# Designing a minibinder for a putative adenosine deaminase

The target is a putative adenosine deaminase protein from leotiomyceta.

Target sequence: MEADFIHDLPKLELHVHIEGTLTPELRWQLAIKNNVQLPYDSLDALRGSYQTMYNHRKELHGDNGLPTFLEAYYGGMEVLRTEDDFYELSMQYFRKASSMNVRYAEPFFDIQAHTRRGVPVTAVMEGLKRAKIDVLSELKIHCKWVLCFLRDMSPESAMEAYEACRPYQGSVFCGVGLDSNEYDRPPTLFDAIFQRARADGLKITSHCDVGQKDTHEHILQVANSIAGYGTDRIDHGLNAAEKPKLIELIKQKDLGMTLCPHAYHRRNPTEYVFPLVRKLFDAGIKITVNSDDPTYMHNMWVEDNLRLVQEHCSFGHREMIQLQANSVAIAWCDEGLKIRLYNELTDFAQKWSPT

Starting binder: SALSILRELQRLMAGNPKDPTNLKQAKLTIKAFKKEGAKTAPPAEAVRLAKELKRTLEASDESSEDDRERVTHLELLLTKAGVQVLL

Structure prediction before any mutation:
């Protein structure tokens, strides 16, 4: 039989924004539920707007200078109002993740994107908490949420948001991150919140966008300076592959990197993106493969991103299993769960190619 | 060699796990194993022995949470090495 190795491979996903999984169908449903006026005459018109966004060949900016992707991303969130909405959004993602044999996920959520629209912290957190419980019981997927701050908002506002979220440490989130528009917003602007979160027992990470102005300096700050000695992981950071000193530093610190190949490929040539992915992998860095914002990025999920590296990096079965082993190694879950996840990979590998 | 390191670890773990000398030596052997890589190890047998030690410690009235955490960490290292051997 022609079995589908990538489909059946037990997977972990460590870089997905839960708000970036909002489908046009759920967005339409929630607009009706919450009496939110959308600028579309029908669900088909809304679906068309996603296709129009997918057809952009280069990154475009709106009137305020914000990349149009981020405008669509934040604009979609207007329909997310209640605890049940965050629960349903989460369940939508995890049902899709289950269909691709995802066993563990650490999705990001952008708390400030919701509270600045008047959504209470409790609505977001209780929805995510219920989803974490039901995903385990119904789908047998383990979830650990990562609280992200919007780097184009002030560091003071990030601290305020963090304080409001503190009662949910452990029960909902296990770490904090930094995302949104990176332009002229280096990670060191947020050093105080990173120091505080680490002191409180949380893991810390930061985005380093591909092709971003000063991206090599931002990667250096994330890897080596933030909270004294650098973060616990790097989100994106592909351009580290261009600097031997950054490769060496990342290896010395044993830092993992959450790569999103399609997020890069949609804006950049194949011959630029995938040699850099392969270079980080071949250097022995613990890279992982993730979908980022799949419904805003051509409906390309974690399985599709693995197929891209299979095709463009010549990653075979051994490399695919190594990518998942990397994900287990850098995951922020307990050692008991890591043992079970490694055993799933061993059992899978022996089933396909016993050696 | 990585195999000889794992065989030494198996011998240490088959002995008295409450003996502080055996525990100290097992920690050093785990560190050496991690540093050298484990590509030639027979991971199924070593994982089985680590699981048996964990069960023994969990059944003992004298075992501490620290001892159980140490055995769990050893099991993790051996399980991870087992994946690497298959690759």
């Amino acid at each position: 039989m022609e079995a589908d190795f990538i489909h059946d491979l037990p997977k972990l996903e460590l870089h997905v924004h839960i708000e970036g999984t909002l489908t046009p169908e759920l967005r339409w449903q929630l607009a009706i539920k919450n009496n939110v006026q959308l600028p579309y005459d029908s669900l088909d018109a809304l679906r068309g707007s996603y296709q129009t966004m997918y057809n952009h060949r280069k990154e475009l900016h709106g009137d305020n200078g914000l990349p149009t992707f981020l405008e669509a991303y934040y604009g979609g969130m207007e329909v997310l109002r209640t605890e049940d909405d965050f629960y349903e959004l989460s369940m939508q993602y995890f049902r899709k993740a289950s269909s691709m044999n995802v066993r563990y996920a650490e999705p990001f959520f952008d708390i400030q994107a919701h509270t600045r629209r008047g959504v209470p912290v409790t609505a977001v957190m209780e929805g995510l908490k219920r989803a974490k419980i039901d995903v385990l019981s119904e789908l047998k997927i383990h979830c650990k949420w990562v609280l992200c701050f919007l780097r184009d908002m002030s560091p003071e506002s990030a601290m305020e948001a963090y304080e409001a979220c503190r009662p949910y440490q452990g029960s909902v989130f296990c770490g904090v991150g930094l995302d949104s528009n990176e332009y002229d917003r280096p990670p060191t602007l947020f050093d105080a919140i990173f120091q505080r979160a680490r002191a409180d027992g949380l893991k810390i990470t930061s985005h380093c966008d591909v092709g971003q102005k000063d991206t090599h300096e931002h990667i250096l700050q994330v890897a080596n300076s933030i909270a004294g000695y650098g973060t616990d992981r790097i989100d994106h950071g592909l351009n580290a592959a261009e600097k031997p000193k950054l490769i060496e530093l990342i290896k010395q610190k044993d830092l993992g990197m959450t790569l999103c190949p399609h997020a890069y490929h949609r804006r950049n040539p194949t011959e630029y993106v995938f040699p850099l992915v392969r270079k980080l992998f071949d250097a022995g860095i613990k890279i992982t493969v993730n979908s980022d914002d799949p419904t805003y990025m051509h409906n390309m999920w974690v399985e599709d991103n693995l197929r891209l590296v299979q095709e463009h990096c010549s990653f075979g079965h051994r490399e695919m299993i190594q990518l998942q082993a990397n994900s287990v190694a850098i995951a922020w879950c307990d050692e008991g769960l890591k043992i079970r996840l490694y055993n799933e990979l061993t059992d899978f590998a022996q089933k396909w190619s016993p050696t | 060699s990585a195999l000889s390191i794992l065989r030494e670890l198996q011998r240490l773990m088959a002995g008295n796990p409450k003996d502080p000398t055996n525990l100290k030596q097992a920690k050093l052997t785990i560190k050496a194993f991690k540093k050298e890589g484990a590509k030639t190890a027979p991971p199924a047998e070593a994982v089985r022995l680590a699981k048996e030690l964990k069960r023994t410690l969990e059944a003992s009235d004298e075992s501490s949470e620290d001892d159980r955490e140490r055995v769990t960490h050893l099991e993790l290292l051996l399980t991870k090495a087992g994946v690497q051997v298959l690759l």

All structures and binding outcomes here are computed rather than measured.

## Trial 1: Position 82

For the replacement of binder glycine 82 to isoleucine, the predicted binding verdict is strongly favorable, and this design becomes the running best.

Position 82, in helix 4, makes no lasting contact with the target before or after. Elsewhere, binder Lys54 gains a hydrogen bond to target Asn343, and binder Lys80 no longer sits near the like charge of target Lys286. Binder Thr79 and Leu86 lose their packing against target Ile339 and Thr346, respectively. The benefit looks indirect: removing a flexible glycine may steady the helix.

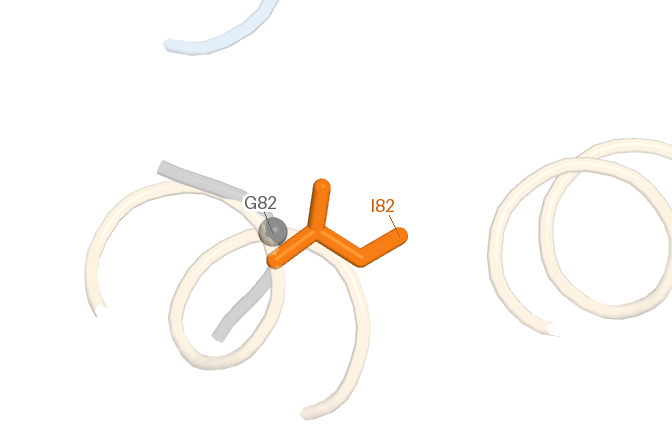
Glycine 82 to isoleucine, with the old residue in gray and the new in orange; target residues, blue in close-ups, are too distant to appear. Only one of the repeated predictions is pictured each time, with dashes for its possible hydrogen bonds; the description keeps to bonds found in a majority of the models.

## Trial 2: Positions 16, 79 and 86

Relative to the running best, a binder combining asparagine 16 to aspartate, threonine 79 to serine and leucine 86 to phenylalanine is predicted to bind worse. The set is dropped.

Loop position 16 has no stable target contact in either form. In helix 4, Ser79 rests against target Tyr342 as threonine did. Leu86 only grazes target Thr346, whereas the larger Phe86 packs against Thr346, Ala349 and Gln350. Broader contact does not ensure a better design, and these contacts leave the decline unexplained.

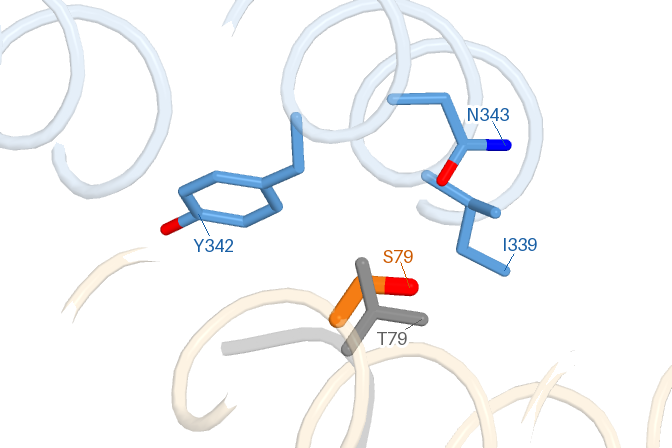
Threonine 79 to serine, with target Ile339, Tyr342 and Asn343.

## Trial 3: Positions 38, 43 and 79

Alanine 38 to isoleucine, proline 43 to glutamine and threonine 79 to serine: a better binder, by prediction. All three join Ile82 in the running best.

Neither loop position 38 nor position 43 in helix 3 engages the target before or after, and Ser79 stays against target Tyr342. The gains appear in binder helix 1, where Leu3 now meets target Gln350, and Arg7 packs against target Thr346 and forms a salt bridge with Asp347. Binder Lys54 loses its hydrogen bond to target Asn343. The binder may be seated differently, but no single replacement can take the credit.

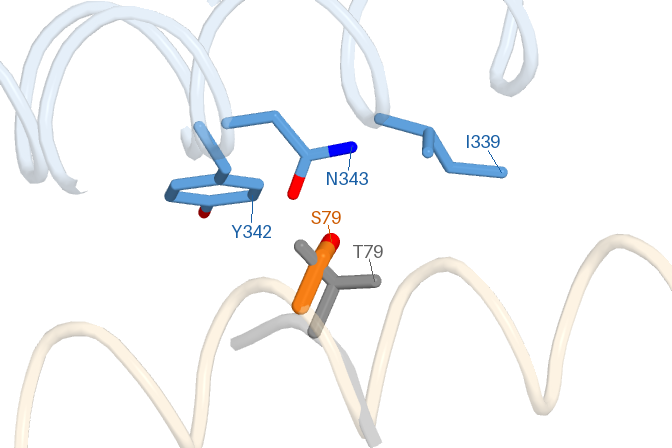
Threonine 79 to serine, beside target Ile339, Tyr342 and Asn343.

## Trial 4: Positions 58, 77 and 86

Looking at glutamate 58 to glutamine, leucine 77 to lysine and leucine 86 to phenylalanine, the computed binding verdict is strongly unfavorable. The running best stands.

Binder positions 58 (helix 3) and 77 (helix 4) make no persistent target contact in either design. Leu86 now lies against target Thr346 and Ala349; Phe86 keeps Ala349 but trades Thr346 for Ile321 and Ser353. Binder Leu3 picks up target Thr346, and binder Ser79 gains a hydrogen bond to target Asn343, while binder Arg7 loses its bond to target Gln350. The ring may disturb its neighbors, though a new charge at 77 could also unsettle the fold.

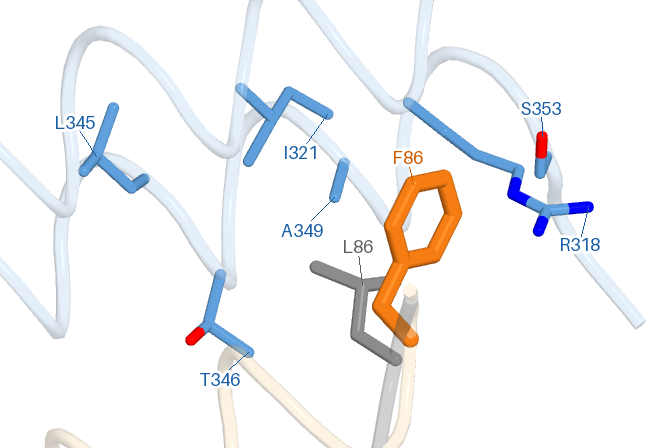
Leucine 86 to phenylalanine, among target residues including Ile321, Thr346, Ala349 and Ser353.

## Trial 5: Position 63

Relative to the running best, the design with serine 63 to glutamate is expected to bind about the same, and it is not kept. Neither side chain in this binder loop holds a contact with the target, so the added charge presumably has little to attract or repel.

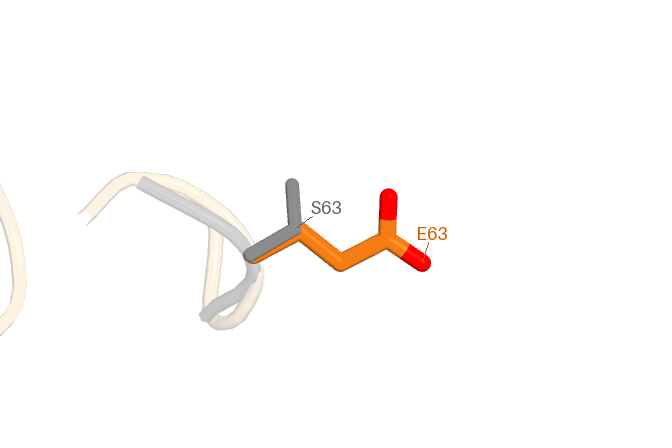
Serine 63 to glutamate, with no target residue near enough to draw.

## Trial 6: Positions 55, 57 and 86

Arginine 55 to lysine, leucine 57 to isoleucine and leucine 86 to phenylalanine: a much worse predicted binder. None carries forward.

Both helix 3 replacements are conservative, with no regular target contact before or after. Binder Phe86 retains leucine's packing against target Thr346 and Ala349 and extends to Gln350, which again loses its hydrogen bond from binder Arg7. The ring may compete with that polar interaction, although effects within helix 3 cannot be excluded.

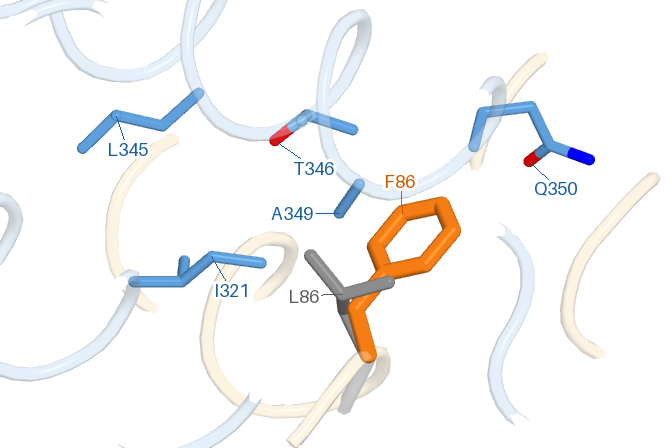
Leucine 86 to phenylalanine, with target Ile321, Leu345, Thr346, Ala349 and Gln350.

## Trial 7: Position 76

For leucine 76 to alanine, the modelled binding verdict is neutral. The running best keeps leucine.

From binder helix 4, Leu76 touches target Glu335, Lys338, Ile339 and Tyr342. Alanine's methyl group reaches only Glu335 and Ile339. Losing that packing has no clear cost, which suggests that a well-connected side chain need not be an essential one.

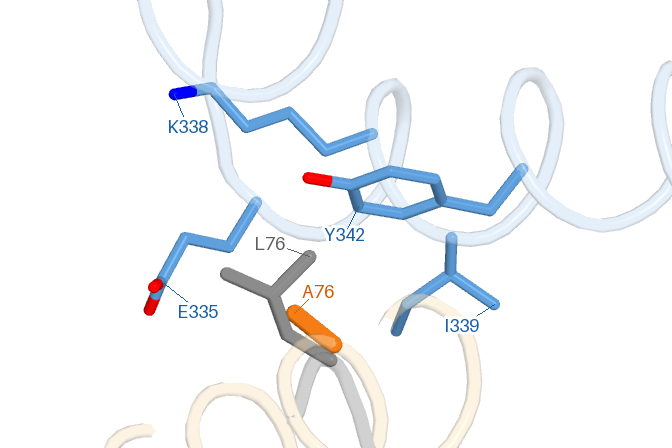
Leucine 76 to alanine, with target Glu335, Lys338, Ile339 and Tyr342.

## Trial 8: Positions 73, 79 and 86

Against the running best, the combination of histidine 73 to arginine, serine 79 to methionine and leucine 86 to valine is predicted to bind far worse. It is discarded.

All three sit in binder helix 4. Arg73 swaps histidine's hydrogen bond and packing with target Glu335 for a salt bridge. Met79 keeps target Tyr342 and adds Asn343, while Val86 retains target Thr346 and Ala349. Binder Val83 also reaches Thr346. These contacts do not explain so large a drop; one possibility is the cost of pinning down long, flexible side chains.

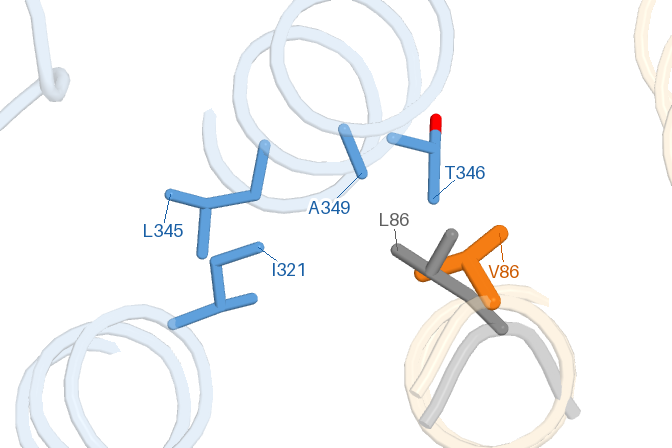
Leucine 86 to valine, with target Ile321, Leu345, Thr346 and Ala349.

## Trial 9: Position 79

Serine 79 to valine: a worse binder in the prediction, so serine stays.

Valine keeps this helix 4 position against target Tyr342 and adds Ile339. Binder Lys80 moves clear of the like-charged target Lys286, but binder Leu87 loses a backbone hydrogen bond to target Arg318. Because this replacement comes alone, it shows a computed preference for serine over valine. A small polar side chain may let the helix settle better than a branched hydrophobic one.

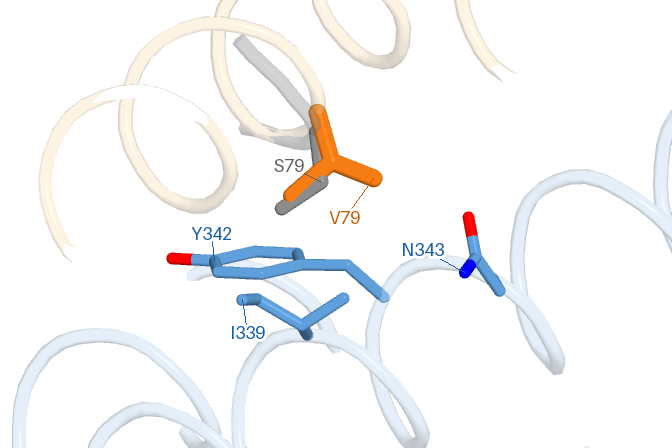
Serine 79 to valine, with target Ile339, Tyr342 and Asn343.

## Trial 10: Position 21

Looking at threonine 21 to alanine, the predicted binding verdict is neutral, and the running best is unchanged. Neither residue at this spot in binder helix 2 consistently touches the target, so removing the hydroxyl apparently sacrifices little.

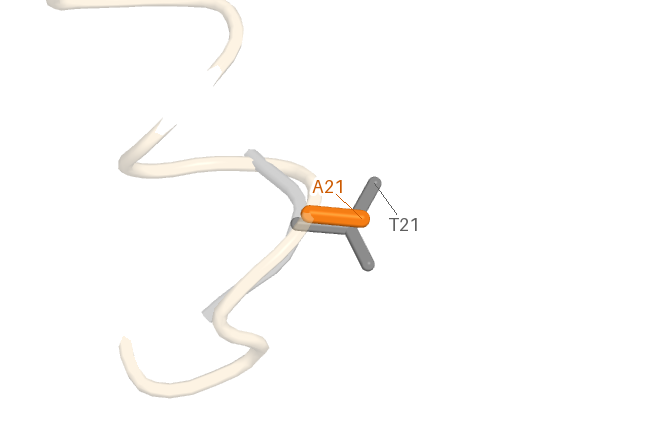
Threonine 21 to alanine, with no target residue close enough to show.

## Trial 11: Position 87

Relative to the running best, the design with leucine 87 to phenylalanine is expected to bind about equally well. Leucine is retained.

At the binder's tail, Leu87 nestles against target Arg318, Ile321 and Gln322. Phe87 still packs against the first two, but gives up Gln322 and the backbone hydrogen bond to Arg318. In binder helix 1, Leu3 gains target Thr346, Ser4 hydrogen-bonds to target Gln350, and Arg7 switches its hydrogen bond from Gln350 to Asn343. The gains and losses may roughly cancel.

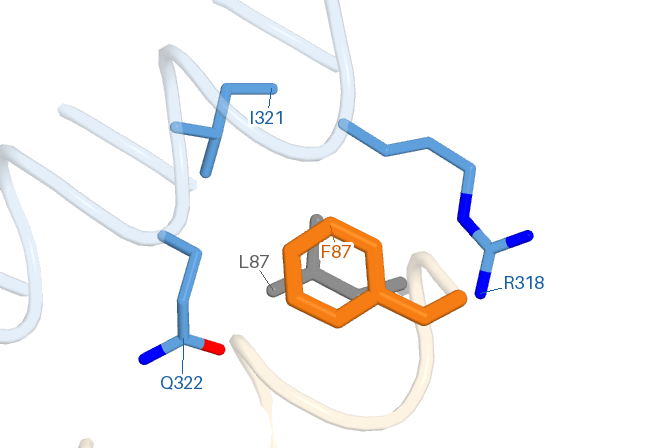
Leucine 87 to phenylalanine, with target Arg318, Ile321 and Gln322.

## Trial 12: Positions 43, 73 and 86

Glutamine 43 to methionine, histidine 73 to lysine and leucine 86 to phenylalanine: a far worse binder as modelled. All are set aside.

Binder position 43, in helix 3, still has no firm target contact. Lys73 merely brushes target Glu335 despite their opposite charges, losing histidine's hydrogen bond and packing. Phe86 holds target Ala349 but releases Thr346, which binder Ile82 now touches. Thinner contact at both 73 and 86 could account for the decline.

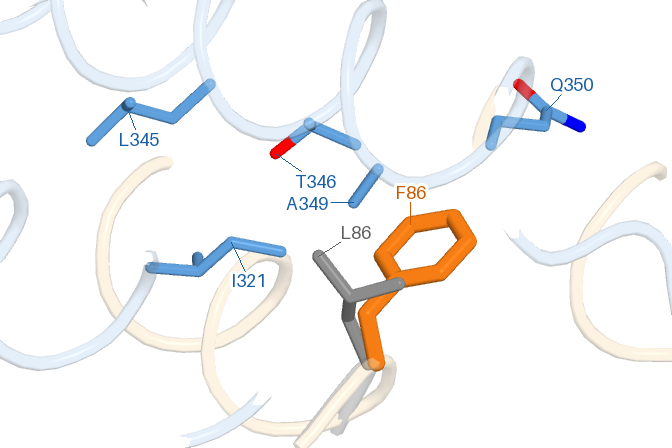
Leucine 86 to phenylalanine, beside target Ile321, Leu345, Thr346, Ala349 and Gln350.

## Trial 13: Position 10

For glutamine 10 to leucine, the computed binding verdict is strongly unfavorable. Glutamine remains.

From binder helix 1, Gln10 hydrogen-bonds to target Asn343. Leucine's side chain cannot form that bond and finds no lasting contact of its own. New packing from binder Ile82 to target Thr346, and from binder Leu86 to target Gln350, does not compensate. With nothing else replaced, the missing hydrogen bond is the likeliest cause.

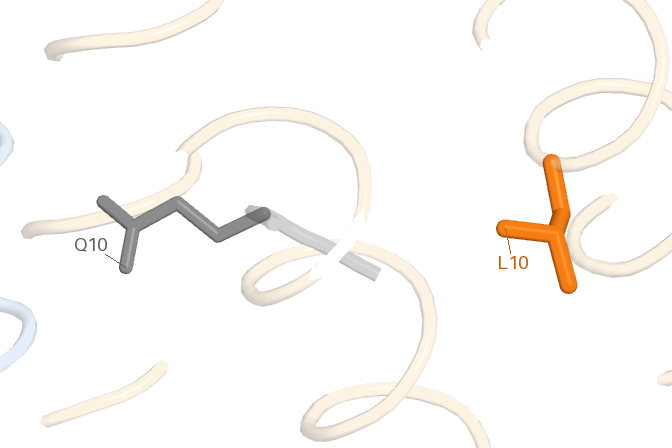
Glutamine 10 to leucine, with the old binder overlaid on the new pose and no target residue near enough to draw.

## Trial 14: Positions 72, 75 and 86

Compared with the running best, a design carrying threonine 72 to lysine, glutamate 75 to valine and leucine 86 to tryptophan is predicted to bind much worse. It is not adopted.

Along binder helix 4, Lys72 preserves packing against target Glu335, and Val75 against target Ile339. Trp86 keeps target Ala349 but loses Thr346. Its bulky ring may fit poorly, though the other replacements could share the blame.

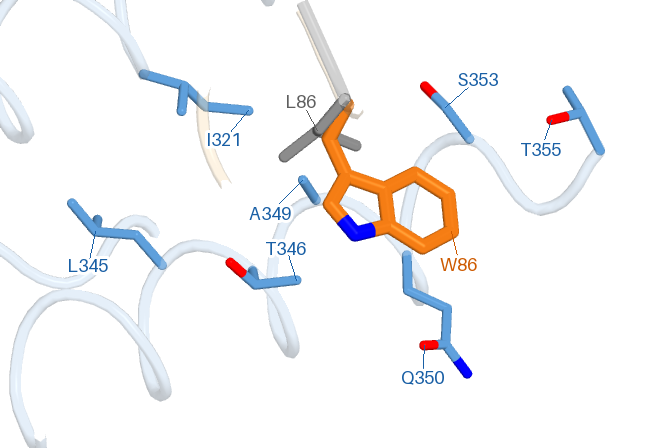
Leucine 86 to tryptophan, among target residues including Ile321, Thr346, Ala349 and Gln350.

## The resulting design

The overall best comes from trial 3 and carries glycine 82 to isoleucine, alanine 38 to isoleucine, proline 43 to glutamine and threonine 79 to serine. It is predicted to bind far better than the start, with a confidently modelled interface.

Final binder: SALSILRELQRLMAGNPKDPTNLKQAKLTIKAFKKEGIKTAPQAEAVRLAKELKRTLEASDESSEDDRERVTHLELLLSKAIVQVLL

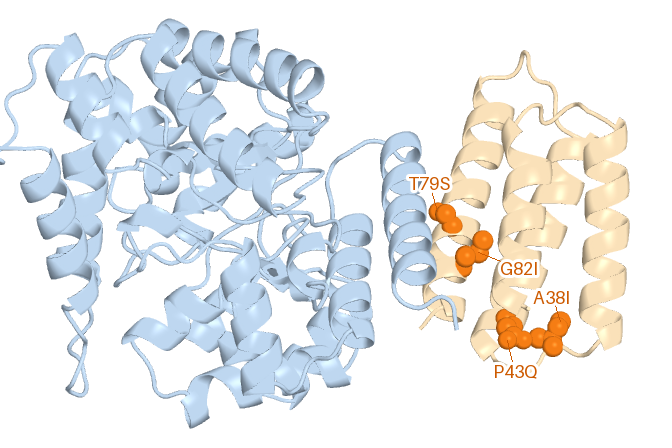
The final complex, with the target in pale blue, the binder in pale orange and side chains that differ from the start as orange spheres.

## What this target wants from a binder

On binder helix 1, the predictions favor polar partners: above all Gln10 for target Asn343, along with positively charged Arg7 for target Asp347 and Gln350. Binder Leu3 adds packing.

On helix 4, they favor small, polar Ser79 against target Tyr342, and isoleucine over glycine at 82, apparently for indirect support. Binder His73, hydrogen-bonded to target Glu335, and the mid-sized hydrophobic Leu86, against target Thr346 and Ala349, look worth keeping. Every design that replaces either fares worse, although neither is changed alone. Binder Thr72, Glu75, Lys80 and Val83 provide further packing, and Gln84 hydrogen-bonds to target Gln322. There is latitude for alanine at 76 and phenylalanine at the tail position 87.

The predictions argue against leucine at 10 and valine at 79 and, less conclusively, against long positive side chains at 73 or aromatic rings at 86. Extra packing alone is no reason to expect tighter binding.